Side-chain swaps in a minibinder against a DUF3806 domain-containing protein

The target is a DUF3806 domain-containing protein from Hymenobacteraceae, possibly a single domain of it. Its sequence: MAETKDKEAIQQLYNKVLPSLAERAYKHLTDVVALFDDFRLEKVVDTWTKDKNAASENEISLENGNVSQIGLQLQLLGFQRPGANAFDLYKDLVFKLEYSSYTVGPDRTITWLEKPYYYQWSNQELEDLAVQWTEEVIDDLTRQLQSLK

The binder is a 92-residue minibinder. Its starting sequence: LYRENGEFTIDVLMAYVERQFAAGLDDIESMKQIIYFALDYVAINGLNDVRHAVLKNFRLFKEGEISKEEYKKFVRDFIEALATGEYSQYNN

Structure prediction before any mutation:
């Protein structure tokens, strides 16, 4: 049976999948967080971009099932070294919510995974994604430091 | 900087670390600079499986679980392991 985007599908992602990913990602990020003064890891909802497949709904919300994007946002704040300006590091995990499936990636243009709605994520799949995302954070840290020369 | 003839070698990294430690530049912030060079070396040489050992031991040092002298020993041992190719104990 082909399942399509609906309110309940989005709420399951937001209330079950994202919290599990955030918890797993944090366990892998503990060592990186130690390099920074502070951090914030949050679920996010894009309430500004209307889902073009939404019928007559004007308000963008989880309750109306018309959001086009949810995800996680990591902020690592205050990486300080002698003789260099402090910097912050930002990393997104983006769930693009299309009509018949959703995609997951580090931004709106890159797809790591595509899943049908109501797909049951295994523990290993959640773990693998969390690891992939957190390894990208360490890669970004390395690139950020090189760009500051 | 840490590059010679366009290459970042393990000998350059070790020399940098030994100079920093001899100068007493081994506080939390100075260690972040050493970590940056170690992570950069690992990334350039395709050794990303071992980078978590560096990060974990820094966290333990920062949290007081290991001493400054224990972390300095780890740093030296880690770099020596990279130099000899015997770093599998650090794989994640």
């Amino acid at each position: 049976m082909a399942e399509t985007k609906d309110k309940e599908a989005i709420q399951q992602l937001y209330n079950k999948v994202l919290p599990s990913l955030a918890e797993r990602a944090y366990k892998h990020l503990t060592d990186v967080v130690a390099l920074f003064d502070d951090f914030r890891l949050e679920k996010v909802v894009d309430t500004w971009t209307k889902d073009k497949n939404a019928a007559s709904e004007n308000e963008i919300s989880l309750e109306n099932g018309n959001v086009s994007q949810i995800g996680l946002q990591l902020q690592l704040l205050g990486f300080q070294r002698p003789g260099a300006n402090a910097f912050d590091l930002y990393k997104d995990l983006v769930f693009k919510l299309e009509y018949s499936s959703y995609t997951v990636g580090p931004d709106r243009t890159i797809t790591w995974l595509e899943k049908p709605y109501y797909y049951q994520w295994s523990n290993q799949e959640l773990e693998d994604l969390a690891v992939q995302w957190t390894e990208e954070v360490i890669d970004d840290l390395t690139r950020q430091l090189q760009s500051l020369k | 900087l840490y590059r010679e003839n366009g290459e970042f070698t393990i000998d350059v990294l070790m020399a940098y670390v030994e100079r920093q430690f001899a100068a007493g530049l081994d506080d939390i912030e100075s260690m972040k600079q050493i970590i940056y060079f170690a992570l950069d070396y690992v990334a350039i040489n395709g050794l990303n499986d071992v980078r978590h050992a560096v990060l974990k031991n820094f966290r333990l040092f920062k949290e007081g679980e290991i001493s400054k002298e224990e972390y300095k020993k780890f740093v030296r041992d880690f770099i020596e392991a990279l130099a000899t190719g015997e770093y599998s104990q650090y794989n994640n």

The target site combines a helical stretch around Asp31, Ala34 and Leu35, a helical face from Glu135 to Leu148, and a strand and loop carrying Phe79, Gln80, Arg81 and Pro82. The binder meets it with helices 2 and 3. All structures and outcomes here come from computation, not from experiment. Each variant is made from the incumbent, the best design so far, and compared with it.

What does Ser30→Leu/Lys62→Val do to the design? Binder Ser30, in helix 2, grazes target Pro82, while Lys62, in helix 3, rests on target Ala34 and hydrogen-bonds to its backbone.

Prediction: The modelled interaction gets much weaker, and the start remains the incumbent. No reliable pose emerges, so the contacts cannot show which swap is responsible.

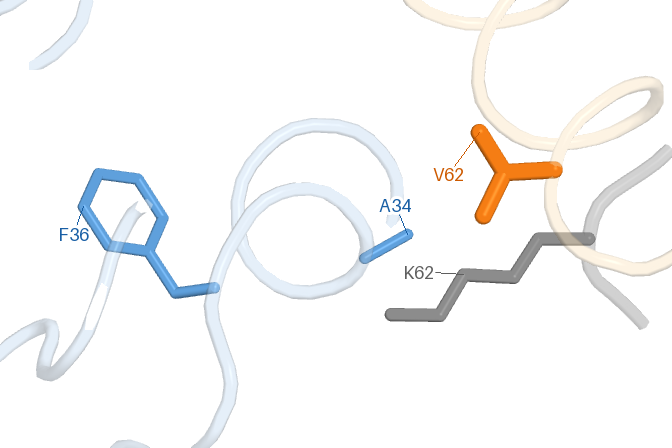
Lys62→Val beside target Ala34 and Phe36, with the old side chain gray, the new one orange and target residues blue. Each close-up shows one of several predicted models, with close polar atoms joined by dashes; the discussion ignores those that don't recur across predictions.

What happens with Leu55→Phe/Phe58→Leu in helix 3? Binder Leu55 lies against target Leu35 and Ile138, and Phe58 against target Ala34 and Leu35.

Prediction: This variant is inferior by the score and is dropped. Phe55 additionally reaches target Asp31, Val32 and Leu141, but Leu58 loses Ala34, and binder Arg51, His52 and Lys62 each give up some contact. Moving the bulk may disturb how the helix sits.

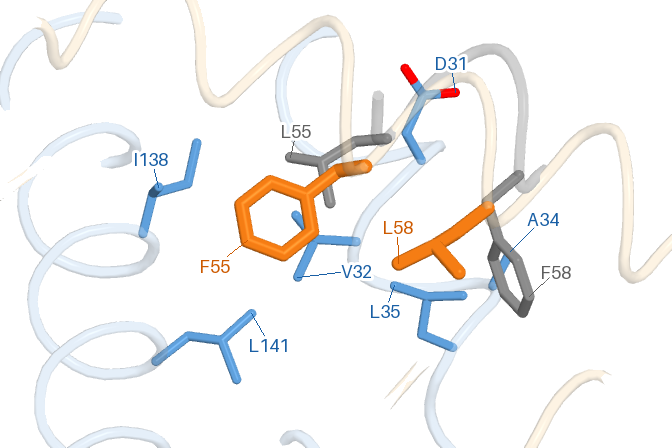
Leu55→Phe/Phe58→Leu among target Asp31, Val32, Ala34, Leu35, Ile138 and Leu141.

How does His52→Lys fare? In binder helix 3, the histidine leans on target Glu135 and hydrogen-bonds to it.

Prediction: It is far inferior by the score, and the binder cannot be placed with confidence. Lysine could in principle pair with glutamate, so a positive charge is apparently no substitute for the compact ring.

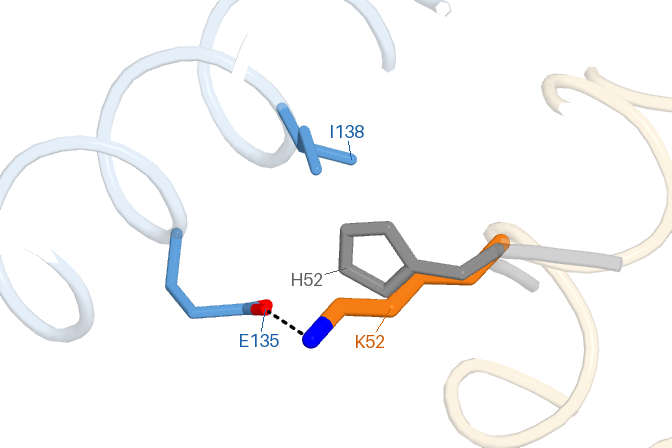
His52→Lys near target Glu135 and Ile138.

What about His52→Asn, which puts a small amide in place of the ring bonded to target Glu135?

Prediction: Again the modelled interaction gets much weaker, with no dependable pose. Asparagine can form hydrogen bonds too, which suggests that histidine's shape or reach matters.

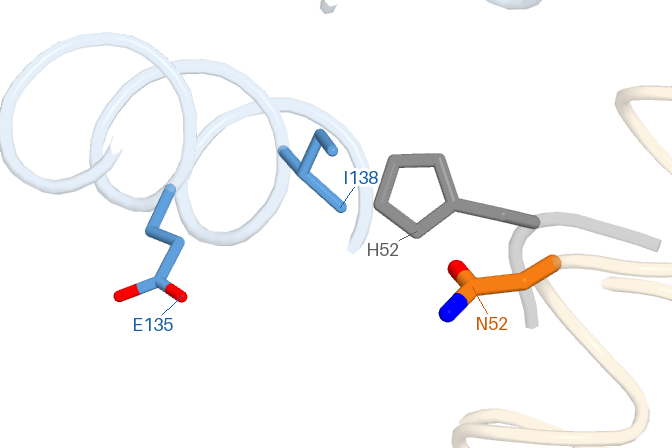
His52→Asn near target Glu135 and Ile138.

What follows from Arg51→His/Leu55→Arg? Binder Arg51, in helix 3, forms salt bridges with target Glu135 and Asp139, bonds to the Glu135 backbone and touches Ile138. Binder Leu55 covers target Leu35 and Ile138.

Prediction: The pair is far inferior by the score and yields no trustworthy complex. Shortening the salt-bridging side chain and pushing a charge against hydrophobic residues could each be costly.

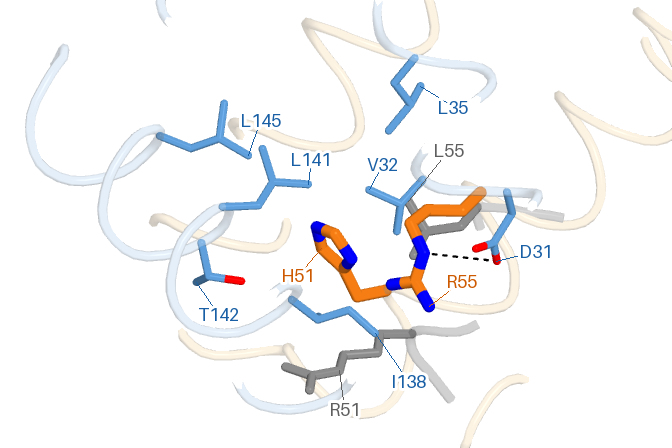
Arg51→His/Leu55→Arg with target residues including Asp31, Leu35, Ile138 and Thr142.

How does Gln33→Ser/His52→Tyr compare? Binder Gln33, in helix 2, hydrogen-bonds to target Arg81, as His52 does to target Glu135.

Prediction: A much weaker modelled interaction results, and the pose is uncertain. This fits a need for histidine at position 52, although the serine may contribute.

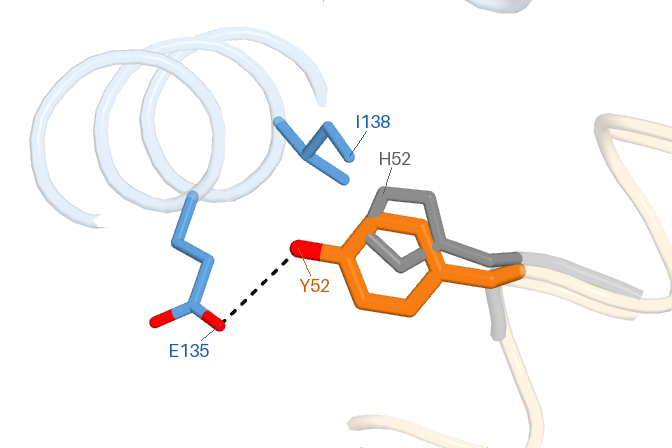
His52→Tyr near target Glu135 and Ile138.

What does Leu55→Val do? It puts a smaller hydrophobic side chain where the binder's leucine meets target Leu35 and Ile138.

Prediction: The variant is far inferior by the score, without a reliable pose, so the start is still the incumbent. Valine probably falls short of the hydrophobic patch, and its branching near the backbone suits a helix less well.

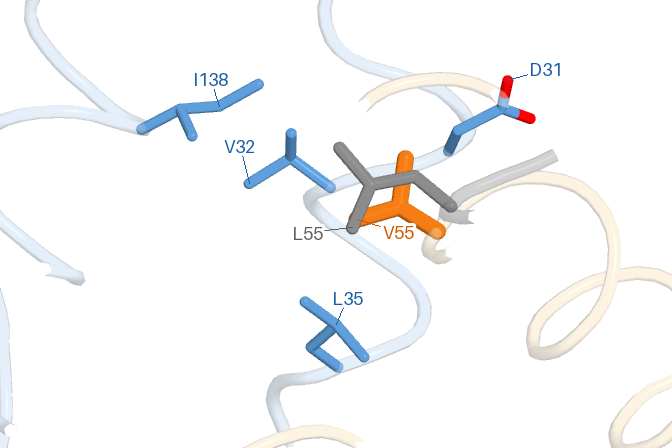
Leu55→Val facing target Asp31, Val32, Leu35 and Ile138.

What happens with Tyr36→Lys/Asp40→Tyr in helix 2? Binder Tyr36 lies on target Leu145 and Gln146, and Asp40 touches and hydrogen-bonds to that same glutamine.

Prediction: The modelled interaction gets stronger, and this variant becomes the incumbent. The pose shifts. Lys36 runs along target Leu35, Phe79, Gln80 and Arg81, bonding to the backbones of Leu35 and Gln80, while Tyr40 settles against target Arg81 and Leu145. Binder Gln33, Phe37 and Ala43 gain packing, whereas Glu29 leaves target Pro82 and binder Lys32 and Gln33 lose hydrogen bonds. Lysine plausibly suits exposed backbone carbonyls, and tyrosine offers a broad packing surface, but neither swap can be credited alone.

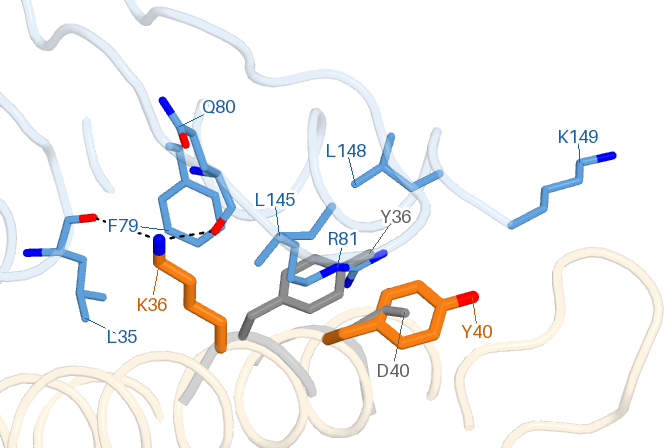
Tyr36→Lys/Asp40→Tyr, with the old binder laid onto the new pose, near target Leu35, Phe79, Gln80, Arg81 and Leu145.

How does Phe37→Leu fare? In the new incumbent, this helix 2 ring sits against target Arg81 and Pro82.

Prediction: Superior by the score, it takes over as incumbent. Leu37 keeps the same partners. Binder Ile35 now meets target Leu35, binder Arg3 comes near the like-charged target Arg81, and Lys62 loses its hydrogen bond to target Ala34. Leucine may fit the loop more easily, though the contacts do not clearly explain the gain.

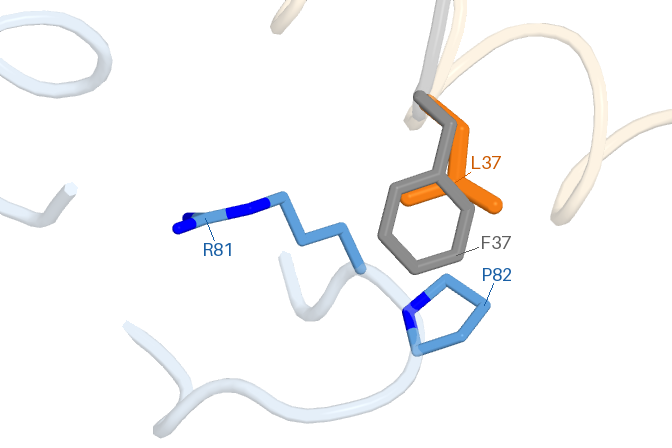
Phe37→Leu beside target Arg81 and Pro82.

What follows from Leu1→Tyr/Arg51→Lys? Binder Leu1, in a loop, brushes target Pro82. Arg51 now touches target Ile138, forms a salt bridge with Asp139 and hydrogen-bonds to Thr142.

Prediction: The modelled interaction gets much weaker, and the incumbent stays. Both new residues keep the old contacts, although binder Ile35 parts from target Leu35 and binder Leu55 from target Val32. These small changes leave the size of the drop unexplained.

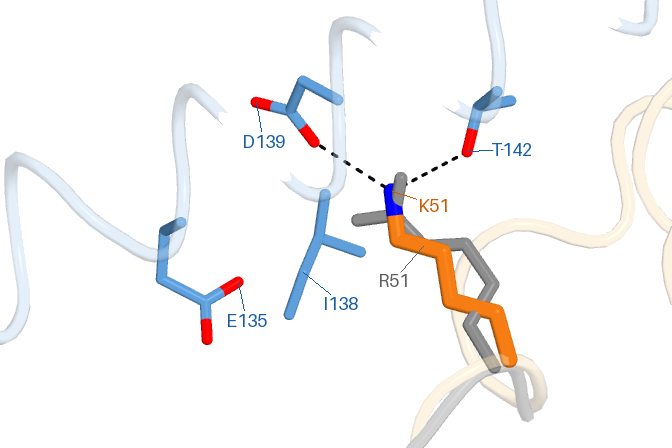
Arg51→Lys among target Glu135, Ile138, Asp139 and Thr142.

What does Arg51→Phe do on its own, given the arginine's contacts with target Ile138, Asp139 and Thr142?

Prediction: It too is far inferior by the score. The ring lies against target Leu141 and Leu145 instead. Binder Lys32 gains a salt bridge with target Asp37, while binder Ile35 and Tyr40 lose some packing. Taken with the histidine and lysine variants, this suggests that the site prefers arginine's combination of reach, charge and hydrogen bonding.

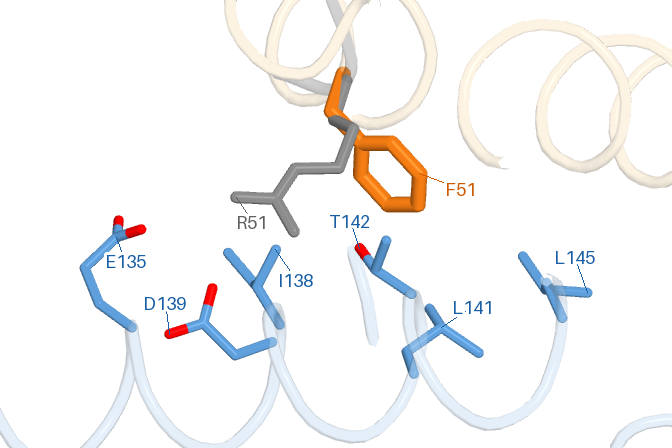
Arg51→Phe with target residues including Asp139, Leu141, Thr142 and Leu145.

How does Arg3→Asp/Ile35→Ala compare? Binder Arg3, in a loop, is close to target Arg81, and Ile35, in helix 2, touches target Leu35.

Prediction: The modelled interaction gets stronger, and both swaps pass into the incumbent. Asp3 makes no lasting target contact and Ala35 only skims target Leu35, but binder Leu39 now nestles against target Phe79, Leu141 and Leu145. Relief of charge repulsion may help, as may a closer approach of helix 2, but the two cannot be separated here.

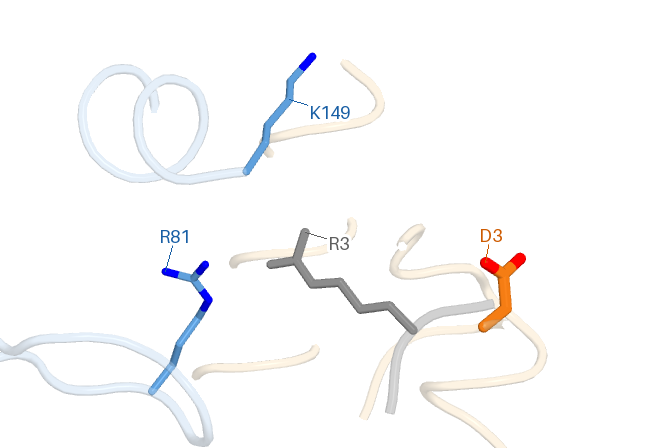
Arg3→Asp with target Arg81 and Lys149.

What happens with Lys36→Gln/Lys56→Arg? Binder Lys36 contacts target Leu35, Phe79, Gln80 and Arg81 and bonds to the Gln80 backbone. Lys56, in helix 3, hardly reaches target Asp31.

Prediction: The variant is about level by the score, so the incumbent stays. Gln36 bonds to the backbone of target Leu35 and still touches Phe79 and Arg81, while Arg56 forms a salt bridge with target Asp31. Binder Tyr16 and Lys32 gain packing, and His52 loses some. The swaps may each be neutral or may offset one another.

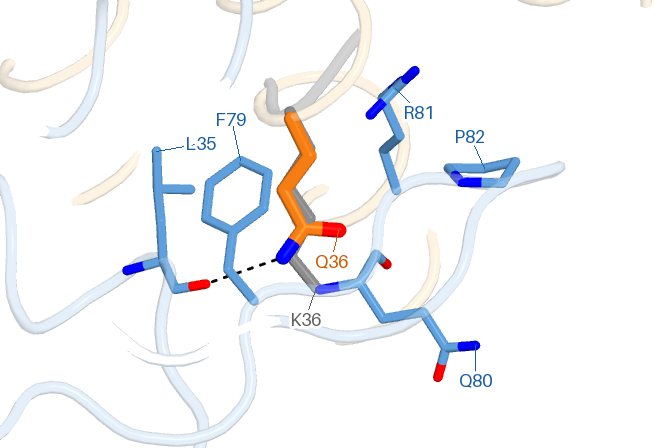
Lys36→Gln among target Leu35, Phe79, Gln80, Arg81 and Pro82.

What does Tyr40→Phe/Lys62→Asp do? Binder Tyr40 lies against target Arg81, Leu145 and Lys149, hydrogen-bonding to Arg81, and Lys62 rests on target Ala34.

Prediction: The modelled interaction is essentially unchanged, and neither swap is kept. Phe40 retains the packing without the hydrogen bond, and Asp62 just grazes target Ala34. The ring at position 40 seems to matter more than its hydroxyl.

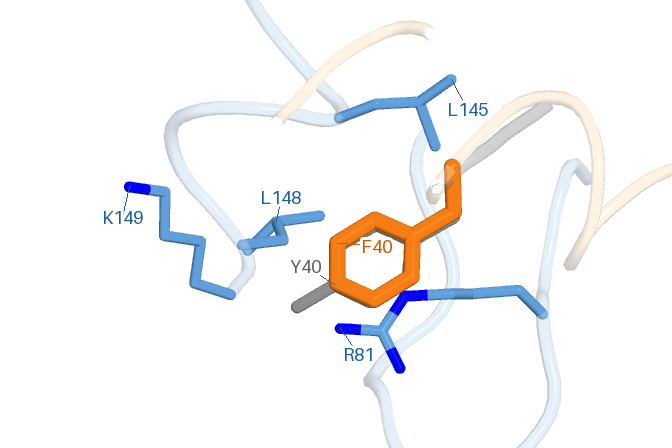
Tyr40→Phe beside target Arg81, Leu145, Leu148 and Lys149.

How does Lys62→Asn/Glu63→Asp fare in helix 3? Binder Lys62 touches target Ala34, while Glu63 has no consistent partner on the target.

Prediction: By the score it is a near tie, and the incumbent stands. Asn62 scarcely meets target Ala34, Asp63 remains unengaged, and binder Leu55 loses contact with target Leu35. Both swapped positions probably lie at a tolerant edge of this interface.

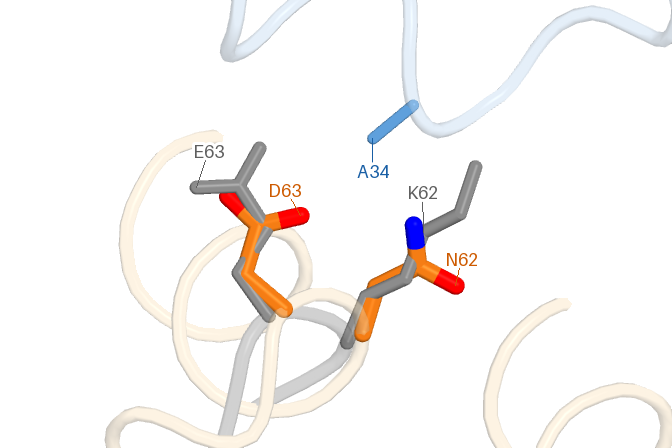
Lys62→Asn/Glu63→Asp with target Ala34.

The best design overall carries Arg3→Asp/Ile35→Ala/Tyr36→Lys/Phe37→Leu/Asp40→Tyr. It is far superior to the start by the score, and its interface is predicted with confidence. Its sequence: LYDENGEFTIDVLMAYVERQFAAGLDDIESMKQIAKLALYYVAINGLNDVRHAVLKNFRLFKEGEISKEEYKKFVRDFIEALATGEYSQYNN

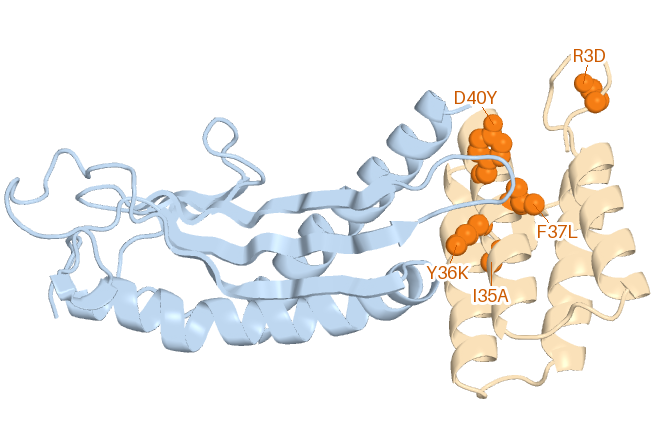
The whole final complex, with the target pale blue, the binder pale orange and side chains that differ from the start as orange spheres.

On binder helix 3, the predictions favor arginine at 51, pairing with target Glu135 and Asp139; histidine at 52, bonding to Glu135; and leucine at 55, fitting against target Val32, Leu35 and Ile138. Binder Phe58 and Arg59 extend this face over target Ala34, though neither is varied alone.

On helix 2, they favor a long polar side chain at 36 that reaches the target backbone, leucine at 37 against target Arg81 and Pro82, and an aromatic ring at 40 against target Arg81 and Leu145. Alanine at 35 with aspartate at 3 is also favored, accompanied by Leu39 packing into the target's hydrophobic surface. Position 62 accepts aspartate or asparagine in the final setting.

The predictions argue against replacing binder Arg51 or His52, even with similar residues, against shortening Leu55 and, less certainly, against extra bulk or charge at 55 or a positive residue at 3 near target Arg81.